# Editing an antibody against Holo from Streptomyces

The target is Holo, a protein from an unclassified Streptomyces, or possibly one domain of it. Its site spans helices and loops, mixing hydrophobic side chains with charged ones.

Target sequence: MSRPVTQVKEWILRRHPDRSDIPADLDLIENRLIDSLAFAEFLFLLEELSGRSIDRDNLQVDDFRTLTSIEEKFLGVVAR

Starting antibody Fv: VH: QVQLQESGPGLVKPSETLSLTCTVSGGSISSSKYAWGWIRQPPGKGLEWIGSINYNGLTYYNPSLKSRVTISVDTSKNQFSLKMNSMTAADTAVYYCARLNFGSAIARIFIENGGFDYWGQGTLVTVSS VL: QSALTQPPSVSGAPGQRVAISCTGSSANIGGGYSVHWYQQLPRTAPKLLIYGNNKRASGVPDRFSGSQSGTSASLVITGLQPEDEADYFCQSFDRSLNANVFGTGTKVTVL

The two are predicted to dock like this:
Amino acid sequence: MSRPVTQVKEWILRRHPDRSDIPADLDLIENRLIDSLAFAEFLFLLEELSGRSIDRDNLQVDDFRTLTSIEEKFLGVVAR
Amino acid sequence: QVQLQESGPGLVKPSETLSLTCTVSGGSISSSKYAWGWIRQPPGKGLEWIGSINYNGLTYYNPSLKSRVTISVDTSKNQFSLKMNSMTAADTAVYYCARLNFGSAIARIFIENGGFDYWGQGTLVTVSS
Amino acid sequence: QSALTQPPSVSGAPGQRVAISCTGSSANIGGGYSVHWYQQLPRTAPKLLIYGNNKRASGVPDRFSGSQSGTSASLVITGLQPEDEADYFCQSFDRSLNANVFGTGTKVTVL
């Protein structure tokens, strides 16, 4: 069973067959690895992996720019 | 009501750098709702998008111009700016600044798929020796 | 070659209907990117007229309407009035060019 952030990486890579890997600090938005057309489906993936709802009225671009940011914001350990 | 006003030189010599500033009033350039763009129009011709910048400094440039263009924001002055290097006669145009508005939060994040809802009056830049 | 092509001109008498096409491709309009329309009166800046394919900007009369189908879009002006004489541009995002692109422009003449 792969970690949630690994599943996010694999989801992105499946949509970009010319790329073999995504470094954790690579900007996903500037590199067009996530774009506006795919973003709604991407949010569903994050909600499914985290088990939490994402507030679509208060989206912040910096939360989605890297795999590290996505993991820290949405996929971290549910402790509190 | 938001207003935009271009300022800068009307005449630039070949090979020199164009530097334009857009002053925004009636709204905040730091707003997470909008992005800010530069568009040009050669006399009697169509419109060409140069590039855009959002509140957190994320920039997108027209790839045909990207090697020569820098867009920046100065939040303390409520301004954003255009620098374009290596100007030639083909760069003679009216230069507009404009606000980019988006139909959804998703479109806003990507600074694409939006419309330009407020424009400056434009400033003619002539490239001549 | 422009990514969004428009007829160079269209004309109509006052009260008539004119339509302006914007022909794109699967890289832009056909890829799901919205079309926006601008009116440019002589020696003025463009003004947003239609956004999101078919939504009128604030203050735009309901005689202006937009639509999109497949890889193309259309701006329709009904009840044509003398003040509608202007240049009209469509705009979309093109994924293959990674750029916002404007159409070639259409001059509307009121006869």

Numbering runs sequentially along each chain, not by an antibody scheme. All structures and binding effects here are computed, and none is measured.

At the start, heavy-chain CDR-H3 lies against target F39 and its neighbours, while CDR-H2 reaches target I29, E30, R32, D62 and R65. The light chain meets target R32, D35 and L37. Each step is compared with the parent sequence, the best design so far.

## 1. What does heavy-chain Y55L do?

Prediction: Binding is predicted to diminish, and the edit is dropped. This CDR-H2 tyrosine only grazes target Q60, yet the leucine variant cannot be placed reliably on the target. So faint a contact does not explain the loss.

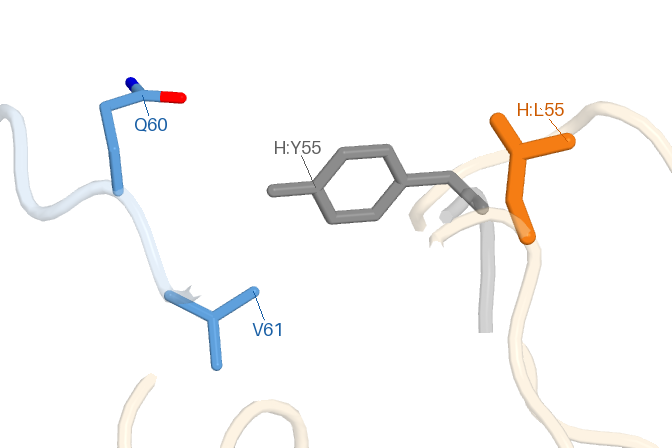
Heavy-chain Y55L near target Q60 and V61, with the old side chain gray, the new one orange and target residues blue. The close-ups each come from a single predicted structure, whose polar contacts are dashed; the text follows the consensus of the predictions, so the two can differ.

## 2. How does light-chain G31L fare?

Prediction: The edit is predicted to be neutral and is not kept. Leucine in CDR-L1 rests against target L37, which glycine hardly reaches, and the heavy chain gains contacts with target E30 and R32. Pairing leucines makes chemical sense, but the added contacts bring no clear computed benefit.

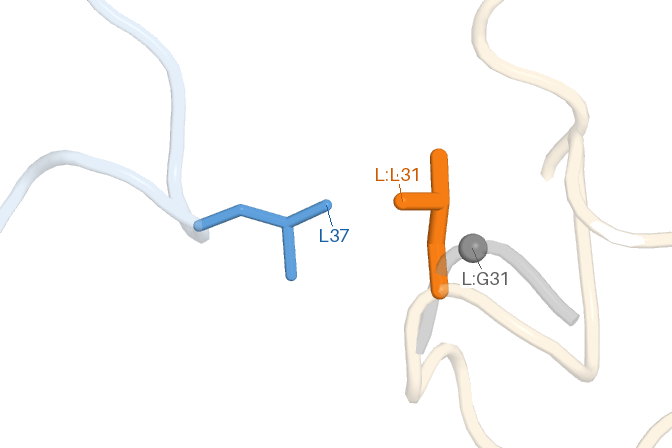
Light-chain G31L beside target L37.

## 3. What follows from heavy-chain N54K/E112R with light-chain F93Y?

Prediction: Predicted affinity decreases sharply, so the parent sequence stays. In the parent, heavy-chain E112 forms a salt bridge with target R32 and a hydrogen bond to target S36. Light-chain F93 also lies against that arginine, and heavy-chain N54 skims target V61. The variant has no dependable pose. Reversing the charge beside target R32 plausibly causes repulsion, though the other edits may contribute.

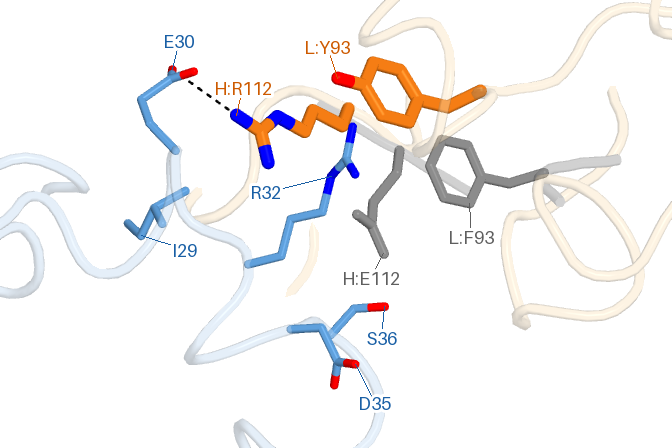
Heavy-chain E112R and light-chain F93Y around target R32, D35 and S36.

## 4. What about heavy-chain Y55M with light-chain G32N/F93W?

Prediction: The combination is strongly disfavored by the calculation and is discarded. Light-chain G32 has no stable target contact to lose, and heavy-chain Y55 only a marginal one. Tryptophan might be too bulky where light-chain F93 meets target R32, but no reliable complex emerges to show this.

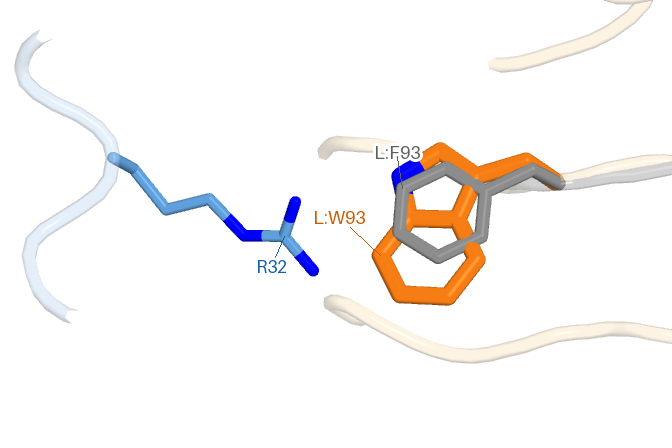
Light-chain F93W by target R32, overlaid on the parent's pose.

## 5. How do heavy-chain F102L and light-chain Y33K affect binding?

Prediction: The pair is predicted to boost binding and enters the parent sequence. Light-chain Y33 leans on target L37, whereas lysine just brushes target S36. Heavy-chain position 102 has no persistent target contact before or after. Elsewhere, heavy-chain Y60 gains packing against target E30, and light-chain F93 loses its packing against target R32. These shifts do not clearly explain the gain, and neither edit can be credited alone.

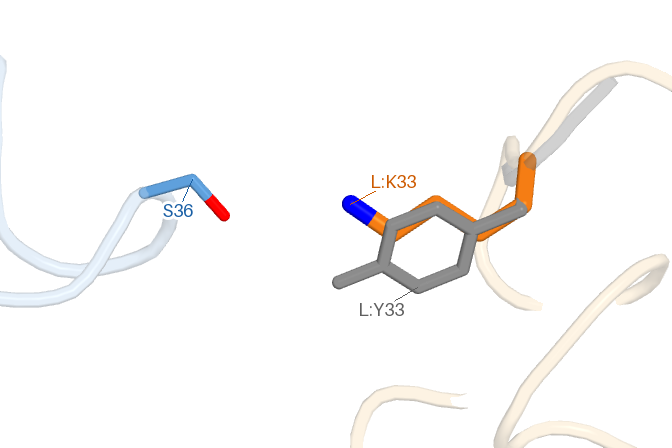
Light-chain Y33K near target S36, with the earlier binder overlaid on the new pose.

## 6. What happens with heavy-chain Y60M/F110K?

Prediction: The modelled interaction gets much weaker, and both edits are dropped. Heavy-chain F110 nestles among target I29, I34, D35, S36 and F39. Heavy-chain Y60 covers target I29, E30 and R32 and hydrogen-bonds to the I29 backbone. The variant's placement is uncertain, but removing both rings and bringing a charge into a largely hydrophobic patch is probably costly.

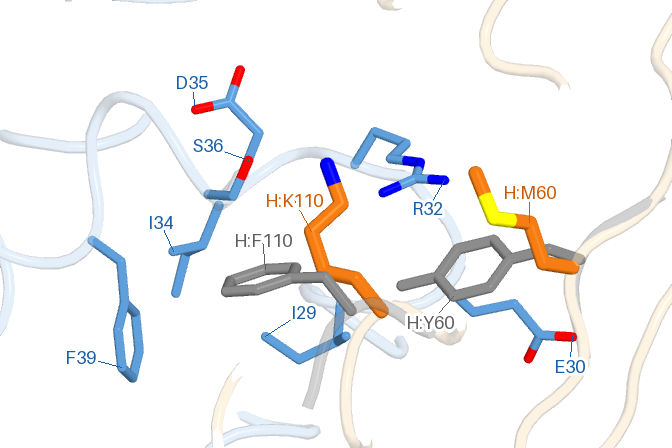
Heavy-chain Y60M/F110K on the parent's pose, near target I29, R32, I34 and F39.

## 7. What comes of heavy-chain N56K/L58S with light-chain F93L?

Prediction: This set is predicted to be highly deleterious and is not kept. Heavy-chain N56 hydrogen-bonds to target D62, heavy-chain L58 sits against target I29, E30 and R65, and light-chain F93 now only grazes target R32. No trustworthy pose results. Lysine may be too long to replace the asparagine, and serine too small and polar to replace the leucine.

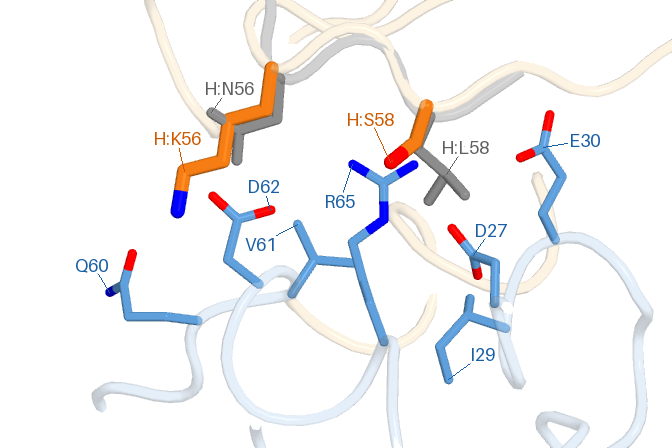
Heavy-chain N56K/L58S on the parent's pose, with target I29, E30, D62 and R65.

## 8. How does heavy-chain N56T/Y60W with light-chain K33P compare?

Prediction: There is a large decrease in predicted affinity, leaving the parent sequence unchanged. Heavy-chain T56 still touches target D62 but lacks the hydrogen bonds to target D62 and R65. Heavy-chain W60 keeps target R32 while losing I29 and E30, and light-chain P33 has no lasting contact. New contacts from light-chain R95 to target S36 and L37 apparently cannot offset the CDR-H2 losses.

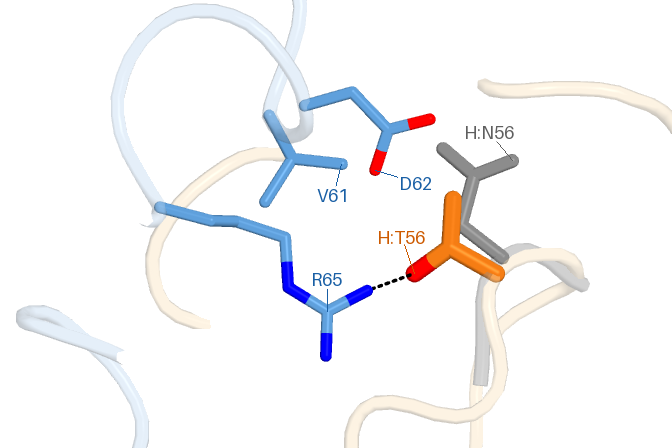
Heavy-chain N56T with target V61, D62 and R65.

## 9. What does heavy-chain N54S do alone?

Prediction: It is predicted to diminish binding greatly and is discarded. Serine loses only a glancing contact with target V61, but heavy-chain N56, L58 and Y60 lose packing against target D62, R65 and I29, respectively. Light-chain R95 regains a salt bridge to target D35, seen in the starting design, without rescuing the variant. The asparagine may help hold CDR-H2 in shape.

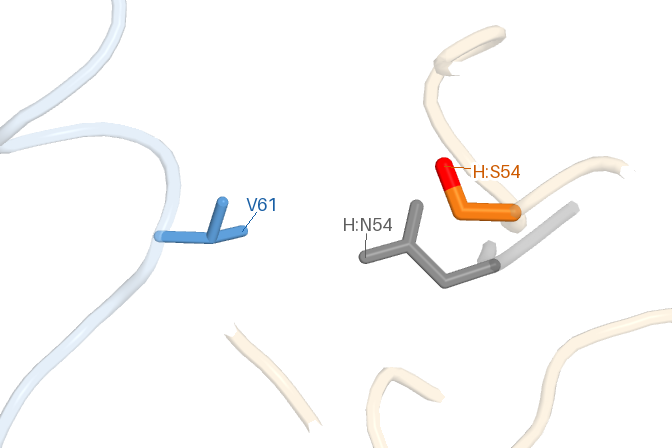
Heavy-chain N54S beside target V61.

## 10. What is the effect of heavy-chain G57Y/F110G with light-chain R95M?

Prediction: The calculation heavily disfavors these edits, and none is retained. Heavy-chain G57 and light-chain R95 only skim target R65 and L37, respectively, while glycine at heavy-chain 110 removes the whole ring facing target I29, I34 and F39. That gap is a plausible cause, though the edits come together and the variant finds no convincing pose.

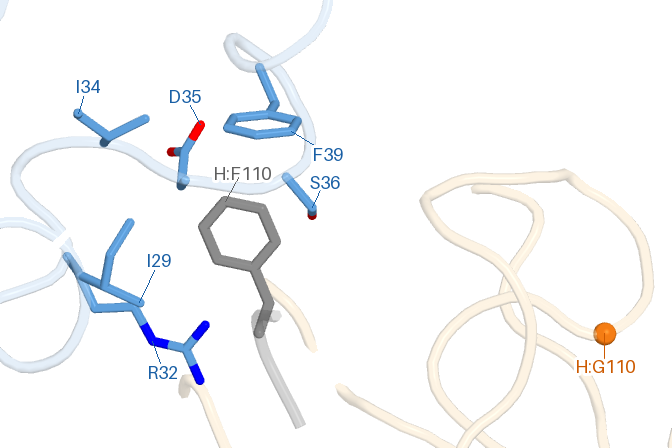
Heavy-chain F110G on the parent's pose, facing target I29, I34 and F39.

## 11. How do heavy-chain N54D and light-chain N98A fare?

Prediction: The modelled interaction gets far weaker, so the parent sequence stands. Aspartate adds a charge where heavy-chain N54 brushes target V61, and alanine shortens a side chain that rests on target R32. Repulsion from target D62 or lost packing could be responsible, but the complex is too uncertain to tell.

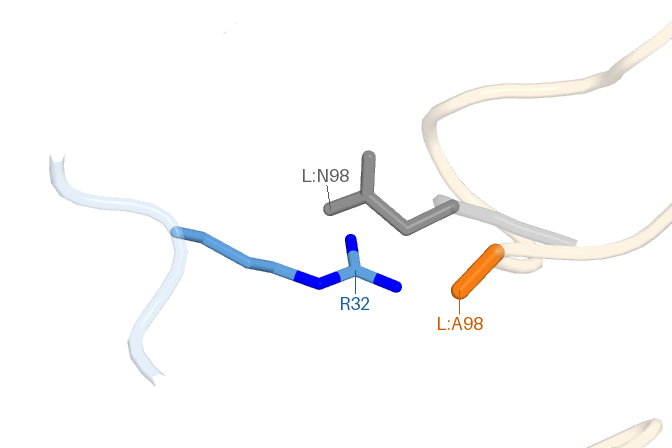
Light-chain N98A next to target R32.

## 12. What does heavy-chain Y60F change?

Prediction: Predicted affinity increases, and the edit joins the parent sequence. Removing the hydroxyl removes the hydrogen bond to the backbone of target I29, while the ring still covers target I29, E30 and R32. The packing therefore seems to be what matters. A hydroxyl at an interface must shed water, and its hydrogen bond may not repay that cost.

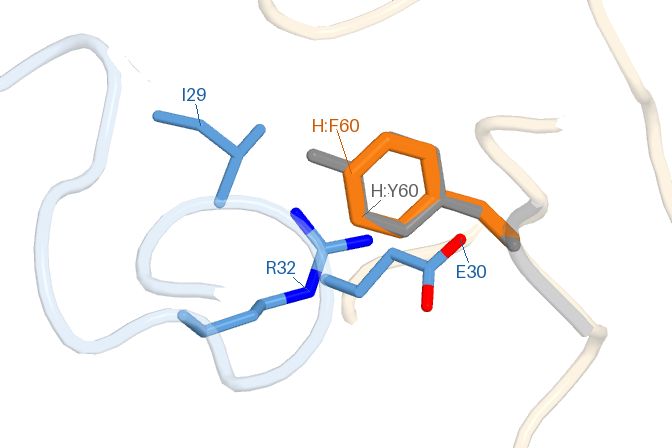
Heavy-chain Y60F against target I29, E30 and R32.

## 13. What happens with heavy-chain N56H/F60R/F110L?

Prediction: Binding is predicted to diminish steeply, and the set is dropped. It replaces the hydrogen-bond partner of target D62 and both rings flanking target I29, and yields no reliable pose. Arginine might repel target R32, and leucine might underfill the patch around target F39, but no edit is isolated.

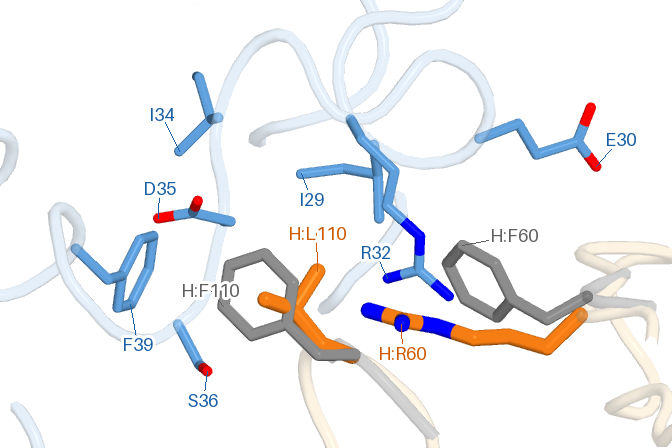
Heavy-chain F60R/F110L on the parent's pose, near target I29, R32 and F39.

## 14. What about heavy-chain I111G with light-chain K33Y/R95Y?

Prediction: These edits are predicted to be strongly deleterious and are left behind. In the parent, light-chain K33 grazes target S36 and light-chain R95 lies against target L37. Heavy-chain I111 has no steady target contact, but glycine there could loosen CDR-H3. With the variant's placement unresolved, the cause remains open.

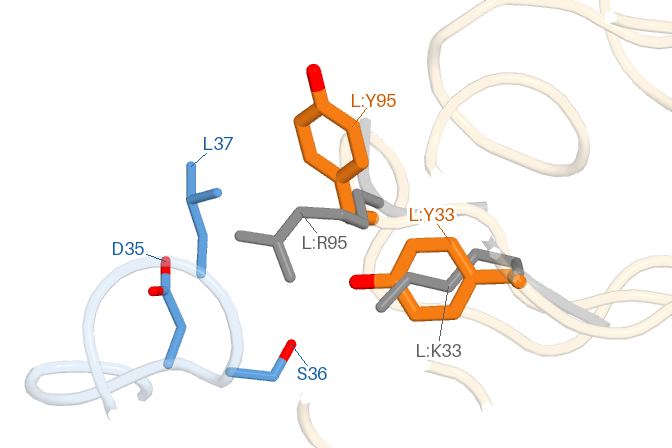
Light-chain K33Y/R95Y on the parent's pose, with target D35, S36 and L37.

## 15. What follows from heavy-chain A105P with light-chain G31L/R95K?

Prediction: The modelled interaction gets stronger, and all three edits are carried forward. Heavy-chain P105 keeps alanine's contact with target L59, adds target D57 and may stiffen CDR-H3. Light-chain K95 still rests on target L37 and gains a salt bridge to target D35, despite lying near the like-charged target R32. Light-chain L31 just reaches target L37, where glycine has no steady contact. G31L is predicted to be neutral on an earlier parent in step 2, but each edit's share here is unknown.

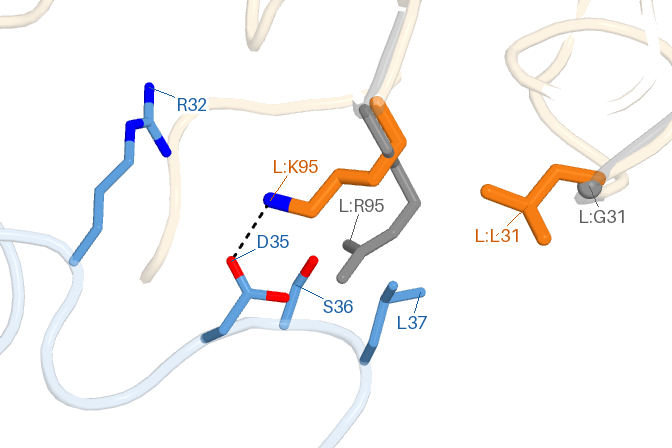
Light-chain G31L/R95K with target R32, D35, S36 and L37.

## What does this target want from a binder?

The best design overall carries heavy-chain Y60F/F102L/A105P and light-chain G31L/Y33K/R95K. It is predicted to bind far better than the start, with a confidently modelled interface.

Its sequence: VH: QVQLQESGPGLVKPSETLSLTCTVSGGSISSSKYAWGWIRQPPGKGLEWIGSINYNGLTFYNPSLKSRVTISVDTSKNQFSLKMNSMTAADTAVYYCARLNLGSPIARIFIENGGFDYWGQGTLVTVSS VL: QSALTQPPSVSGAPGQRVAISCTGSSANIGLGKSVHWYQQLPRTAPKLLIYGNNKRASGVPDRFSGSQSGTSASLVITGLQPEDEADYFCQSFDKSLNANVFGTGTKVTVL

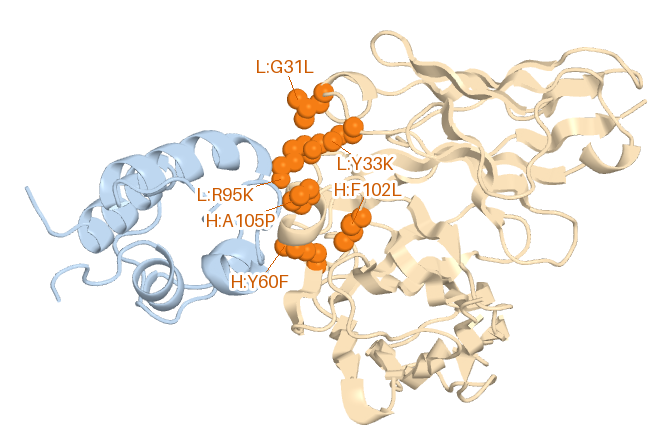
The whole final complex, with the target pale blue, the binder pale orange and side chains that differ from the start as orange spheres.

The predictions favor a hydrophobic centre supplied by the heavy chain. Its I106, I109 and F110 gather around target F39, its P105 meets target L59, and its L58 and F60 cover target I29 and E30. At heavy-chain 60, phenylalanine is preferred to tyrosine, the only gain traced to a single edit.

Around that centre, the favored designs keep matched polar partners: heavy-chain N56 for target D62, acidic heavy-chain E112 for target R32 and S36, light-chain N98 against target R32, and a basic residue at light-chain 95 near target D35. Heavy-chain N54 and Y55 also appear worth keeping, since a single edit at either lowers predicted affinity despite their faint contacts.

The calculations argue against charging or shrinking heavy-chain F110, replacing heavy-chain N56, and putting arginine at heavy-chain 60 or 112 beside target R32, although each of these warnings rests on edits made in combination.